# Minibinder design against an Eracentumvirus S-adenosyl-L-methionine hydrolase-like protein

The binder covers a mostly helical surface of the S-adenosyl-L-methionine hydrolase-like protein from Eracentumvirus. One target helix runs from a pair of aspartates into a largely nonpolar stretch, with another helix alongside. The 74-residue minibinder meets this surface mainly through its helices 2 and 3.

Target sequence: MIAQTIKKAKYTVIASASRSNLTEAANIDRHIDAGFTLSALGYDRHVDVKGFYRETQADFASVELSRAIPVHTLNEVQQLATMYCGAFEQDCILAINNQTGDVWLVNLEGELFAKLGKWTLHTKKDASWNAYTYDGAFYYTAE

Starting binder: MRQEEIKRILEEYKAELERLAEENRGNPRKARRIARAARIAFYVILYLNGNRVSDSVLDRIRRFFERRLRILRA

Predicted complex (target, then binder):
Amino acid sequence: MIAQTIKKAKYTVIASASRSNLTEAANIDRHIDAGFTLSALGYDRHVDVKGFYRETQADFASVELSRAIPVHTLNEVQQLATMYCGAFEQDCILAINNQTGDVWLVNLEGELFAKLGKWTLHTKKDASWNAYTYDGAFYYTAE
Amino acid sequence: MRQEEIKRILEEYKAELERLAEENRGNPRKARRIARAARIAFYVILYLNGNRVSDSVLDRIRRFFERRLRILRA
Repeated sequence: MIAQTIKKAKYTVIASASRSNLTEAANIDRHIDAGFTLSALGYDRHVDVKGFYRETQADFASVELSRAIPVHTLNEVQQLATMYCGAFEQDCILAINNQTGDVWLVNLEGELFAKLGKWTLHTKKDASWNAYTYDGAFYYTAE
Repeated sequence: MRQEEIKRILEEYKAELERLAEENRGNPRKARRIARAARIAFYVILYLNGNRVSDSVLDRIRRFFERRLRILRA
């Protein structure tokens, strides 16, 4: 669970290697590859999570395999952004400051370029949400 | 210098893994595992092109691929 993972880390990164234009099998392969790449780089602790996203209430939500990765420094956040945005061609990753609850989007250049709000835990899914993360127990939004 | 040396070594590991995957065409499951290791080497090379990392991280990267090669050759 994300809550247990972030207990002793300054930041949590939420990132996916999935791309919406690929098959489920290809995205599973990318998820596995990302896990091994994290290991090679020394990011041994992480939790599998699912990301949910839609543009509007009328759109179908995309569901993607993701990881929550605890790190201790902003430099590690920036390095993970380079990994996911560079090697796995993602537009951005999420970074959560575990002390303030602030949620940021981080790009390939390592810039915290958009503040999304506060990381917020819920016990039940809300049908109005256009974006959330699910860790198998709880739902999380940036509000 | 040291990071450039590790990138060169990773290119050599990647080439060896690609050769090993071809040698194992008759064992598709093993060939796929070997091919994955080659992809991971490529991803790490791309990462190192855009980032400078400490010597301890470089040592970890080298040990990771040495271990992978040892396992996959068996």

All structures and outcomes are computed rather than measured, with each effect judged by comparing modelled interfaces. Mutations are always in the binder and are made on the working design, the best one so far.

Design 1. R36N, Y47L and V57I together weaken predicted binding. Binder R36 forms salt bridges with target D29 and D33, whereas asparagine only grazes target R30. Binder L47 gives up a hydrogen bond to target Q79, and I57 rests against target L41. The binder also shifts, and its R39 trades target D33 for E89. The lost R36 salt bridges are a plausible cause, though no mutation is isolated.

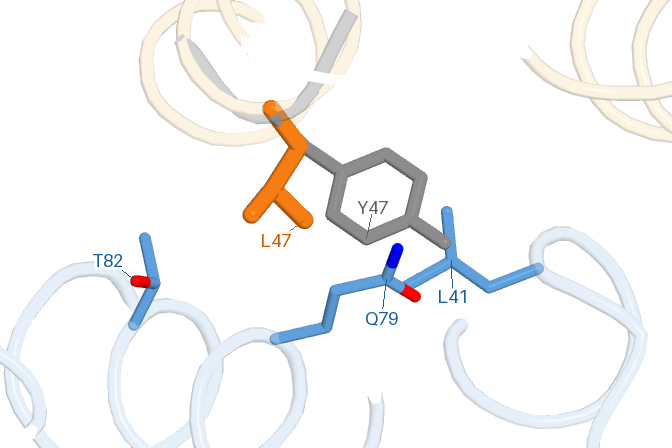
Y47L near target L41, Q79 and T82, with the old binder laid onto the new pose, the old side chain gray, the new one orange and target residues blue. In every panel, a dashed line is a polar contact in that particular model; the text follows the consensus of the predictions, so the two can differ.

Design 2. R39E is strongly disfavored by the calculation. Binder R39 pairs with target D33, and the mutant has no reliable placement on the target. Glutamate probably turns that attraction into repulsion.

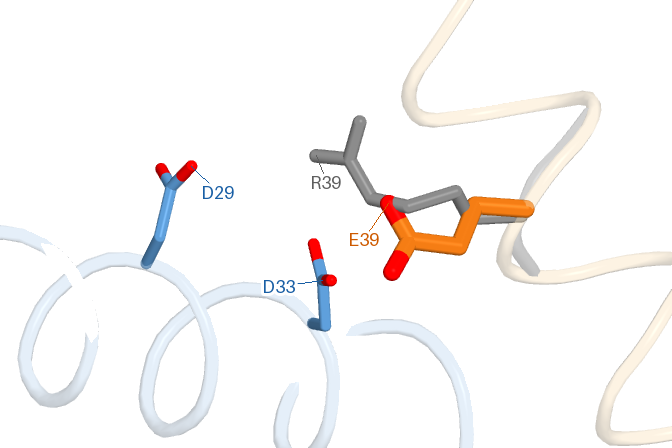
R39E overlaid on the earlier pose, beside target D29 and D33.

Design 3. With I40S, R60N and F64L, predicted binding is much weaker. In the working design, I40 touches target D33 and F36, while F64 covers target S39 and A40. Binder R60 pairs with target D44 and hydrogen-bonds to the backbone of target S39. The mutant's position is uncertain, and the three losses cannot be separated.

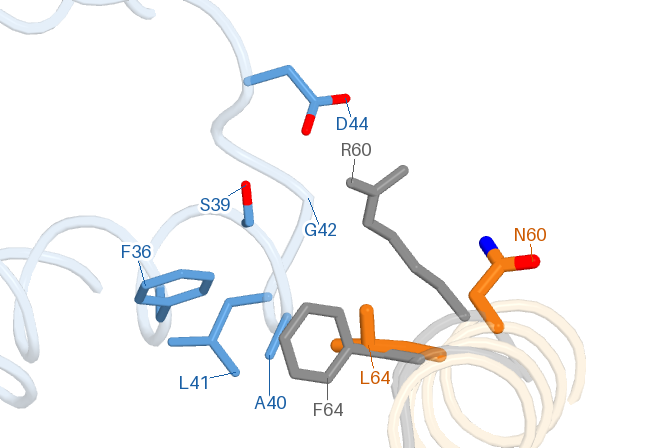
R60N and F64L overlaid on the earlier pose, near target S39, A40, G42 and D44.

Design 4. I61S makes predicted binding far weaker. Binder I61 lies against target L41, and with serine no dependable complex emerges. A small polar side chain is presumably a poor partner for the leucine.

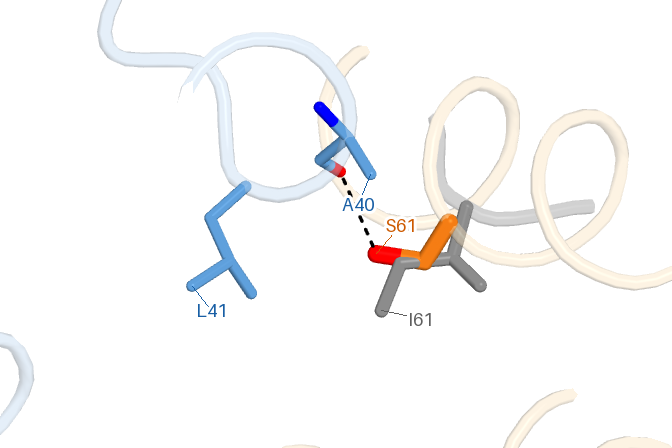
I61S beside target A40 and L41.

Design 5. Y47F is favored by the calculation and enters the working design. The ring keeps its contacts with target L41, Q79 and M83 but loses the hydrogen bond to Q79. In these largely nonpolar surroundings, that bond may not repay the cost of stripping water from the hydroxyl.

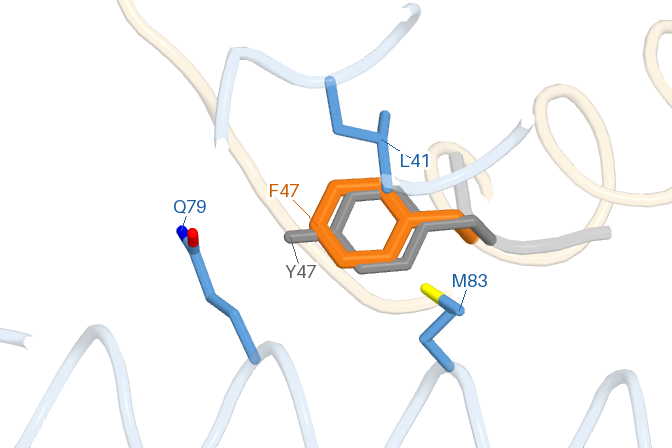
Y47F among target L41, Q79 and M83.

Design 6. N27D, I40V and L46V give stronger predicted binding, and all are carried forward. Binder V40 touches target F36 and T37, where isoleucine touched D33 and F36. Binder V46 settles against target A87, which leucine only brushed, while position 27 has no lasting contact in either form. The smaller side chains may fit better, but their separate effects are unknown.

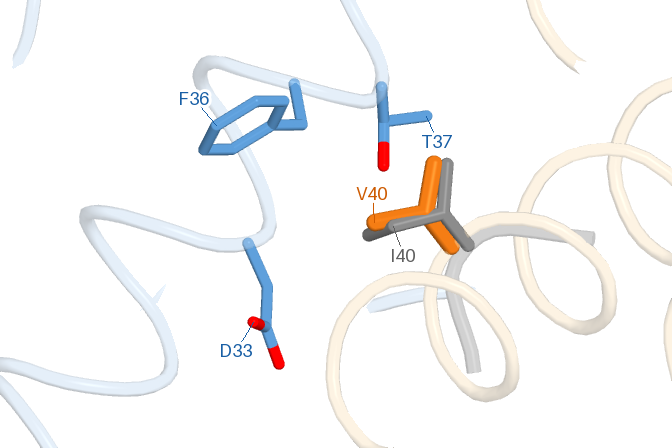
I40V beside target D33, F36 and T37.

Design 7. The combination of R36Y, R39N, R60Q and I61T is heavily disfavored by the calculation. It removes the arginines that pair with target D29, D33 and D44 and shrinks the side chain facing target L41. The binder can no longer be placed with confidence, plausibly because charge pairing and nonpolar contact suffer together.

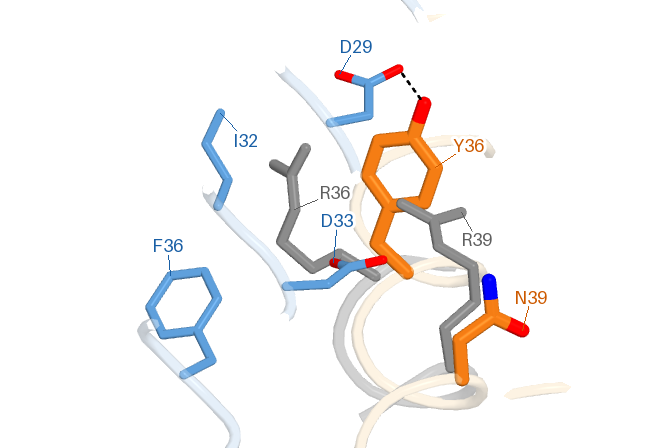
R36Y and R39N near target D29, I32, D33 and F36.

Design 8. R36T, V40S, F47H and R68L leave predicted binding much weaker. Binder R36 and its salt bridges go, and polar groups replace V40 and F47, which lay against target F36 and L41 respectively. Binder R68 had only a marginal contact with target F36. No trustworthy arrangement remains to show which change matters most.

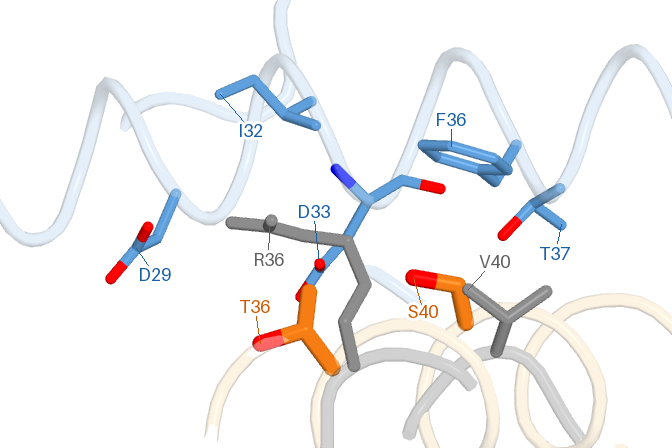
R36T and V40S overlaid on the earlier pose, near target D29, D33, F36 and T37.

Design 9. For R36M, G50S and R52Y, predicted binding is far weaker. Binder M36 still reaches target I32 but loses F36 and the salt bridges to D29 and D33. Binder positions 50 and 52 only skim the target before and after, which points toward position 36 without proving it responsible.

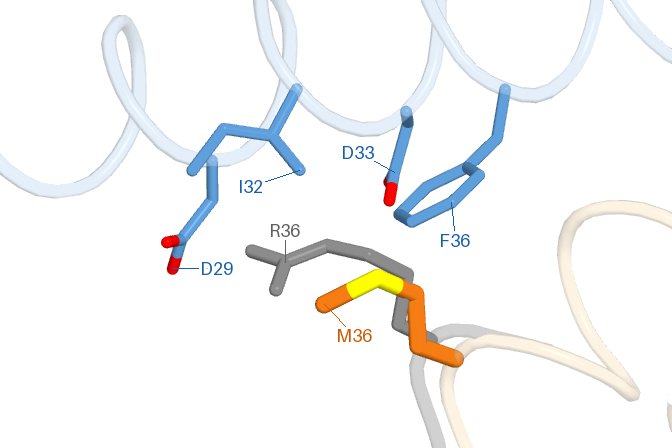
R36M near target D29, I32, D33 and F36.

Design 10. F64I is strongly disfavored by the calculation. The phenylalanine spans target F36, S39 and A40, whereas isoleucine reaches only A40. Binder V40 also loses target T37, and binder I61 loses target L41, suggesting that the ring helps seat its neighbors.

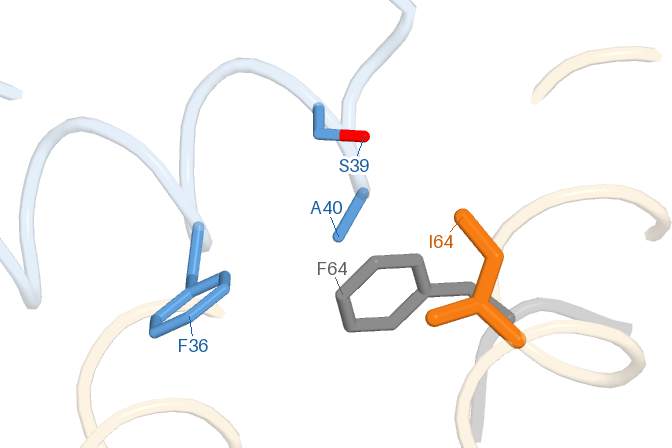
F64I beside target F36, S39 and A40.

Design 11. V40I, Y43N, V44L and N51S leave predicted binding about the same and are not kept. Binder I40 loses target T37, and N43 loses target D33 while retaining A87 and F88. The larger L44 adds target T37 and A40 to its contact with L41, and binder S51 stays on target T82. These and other nearby gains and losses may cancel.

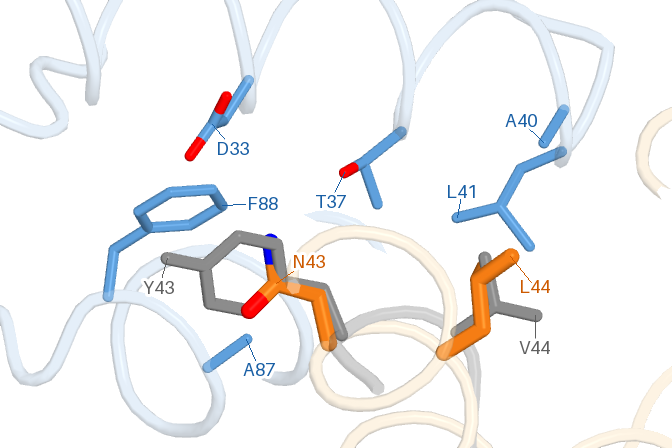
Y43N and V44L among target D33, T37, A40, L41, A87 and F88.

Design 12. With R39L, N51D, V53F and R60Q, predicted binding weakens sharply. The arginine partners of target D33 and D44 disappear, an acid replaces the asparagine beside target T82, and a peripheral valine near target Q79 becomes bulkier. Lost charge pairing is a reasonable guess, but the modelled complex is too uncertain to show new contacts.

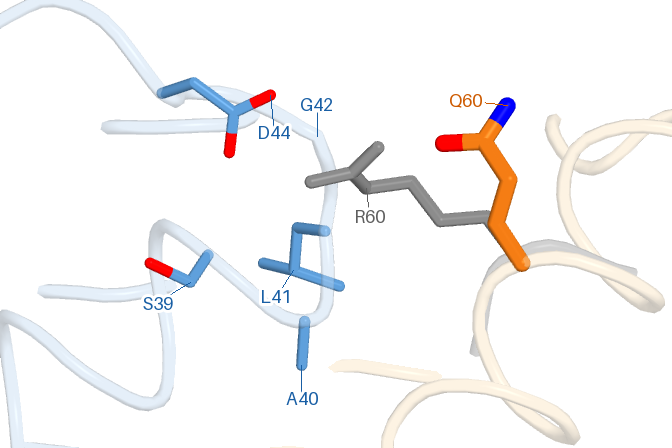
R60Q overlaid on the earlier pose, near target S39, G42 and D44.

Design 13. R19E, G50M, R52E and R67E are favored by the calculation and all join the working design. Binder G50 hardly reached target T82, whereas methionine extends over T82, G86 and L108. Binder F47 also gains target T82. None of the new glutamates makes steady target contact, so methionine is the likeliest contributor, although the change in overall charge could matter too.

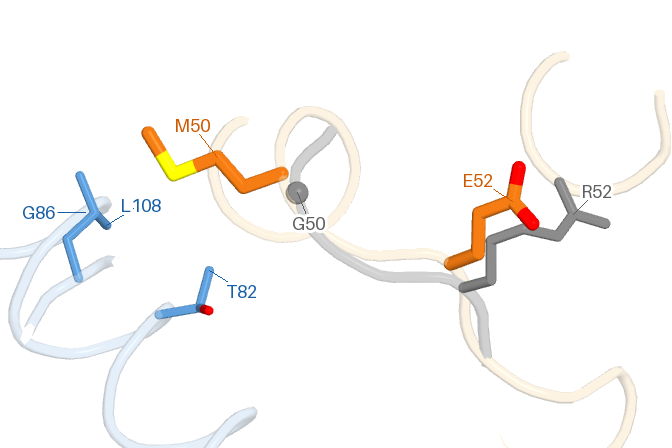
G50M and R52E with target T82, G86 and L108.

Design 14. F64L gives much weaker predicted binding. Like isoleucine, leucine keeps target A40 but loses F36 and S39. Elsewhere, binder R36 slips off target F36 and binder N51 loses a hydrogen bond to target T82, although binder R68 now meets F36. Nonpolar character alone seems insufficient without the breadth of the ring.

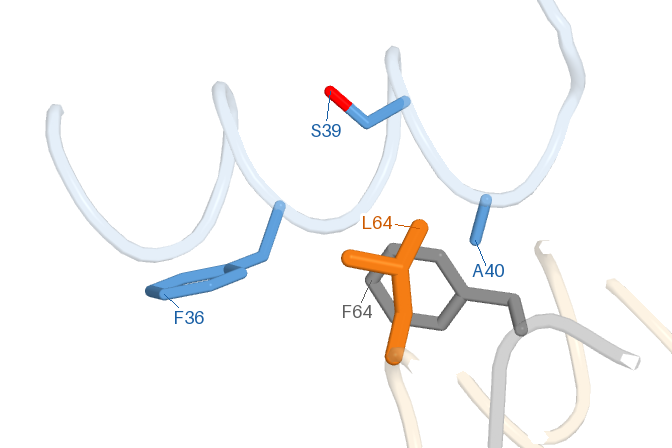
F64L beside target F36, S39 and A40.

Design 15. R39K, V40I and I61K are together heavily disfavored by the calculation. Lysine keeps the positive charge facing target D33, and isoleucine restores the starting residue by target F36, but I61K puts a charge where the binder met target L41. That mismatch would agree with I61S, though the mutations are not separated and no clear binding arrangement is found.

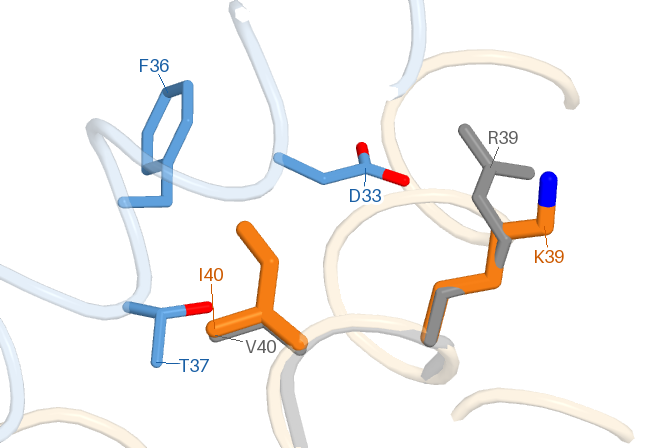
V40I and R39K overlaid on the earlier pose, near target D33, F36 and T37.

Design 16. With R36Y, predicted binding is far weaker. Tyrosine hydrogen-bonds to target D29 and touches I32, but the salt bridges to D29 and D33 are gone, as is the contact with F36. Binder N51 also leaves target T82. A neutral hydrogen bond apparently cannot replace arginine's charge pairing.

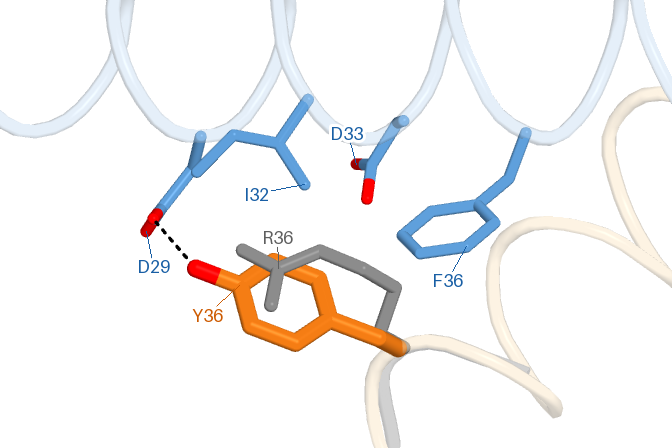
R36Y near target D29, I32, D33 and F36.

The best design overall is design 13, carrying R19E, N27D, I40V, L46V, Y47F, G50M, R52E and R67E. Its predicted binding is much stronger than that of the starting binder, and its interface is modelled with confidence.

Final binder: MRQEEIKRILEEYKAELEELAEENRGDPRKARRIARAARVAFYVIVFLNMNEVSDSVLDRIRRFFEERLRILRA

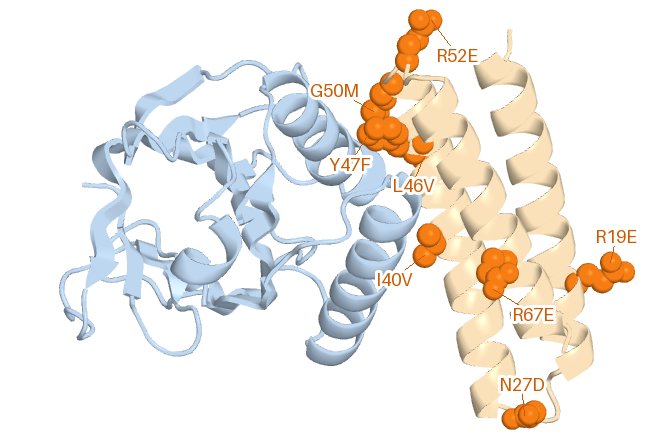
The final complex, with the target pale blue, the binder pale orange and side chains that differ from the start as orange spheres.

Against this target, the predictions favor a nonpolar center flanked by arginines. Binder R36 and R39 serve the acidic patch of target D29 and D33, and each is supported by a single mutation. Binder R60 pairs with target D44, though it is only ever changed in combination.

In the center, the predictions favor binder I61 on target L41, a broad ring at binder position 64 over target F36, S39 and A40, and phenylalanine over tyrosine at binder position 47. Valines at binder positions 40 and 46 and a methionine at 50 reaching target L108 are favored as parts of groups. Binder positions 43, 44 and 51 appear more tolerant. The changes to avoid are neutralizing or reversing the interface arginines, placing a polar or charged residue at binder position 61, and replacing binder F64 with a branched aliphatic side chain.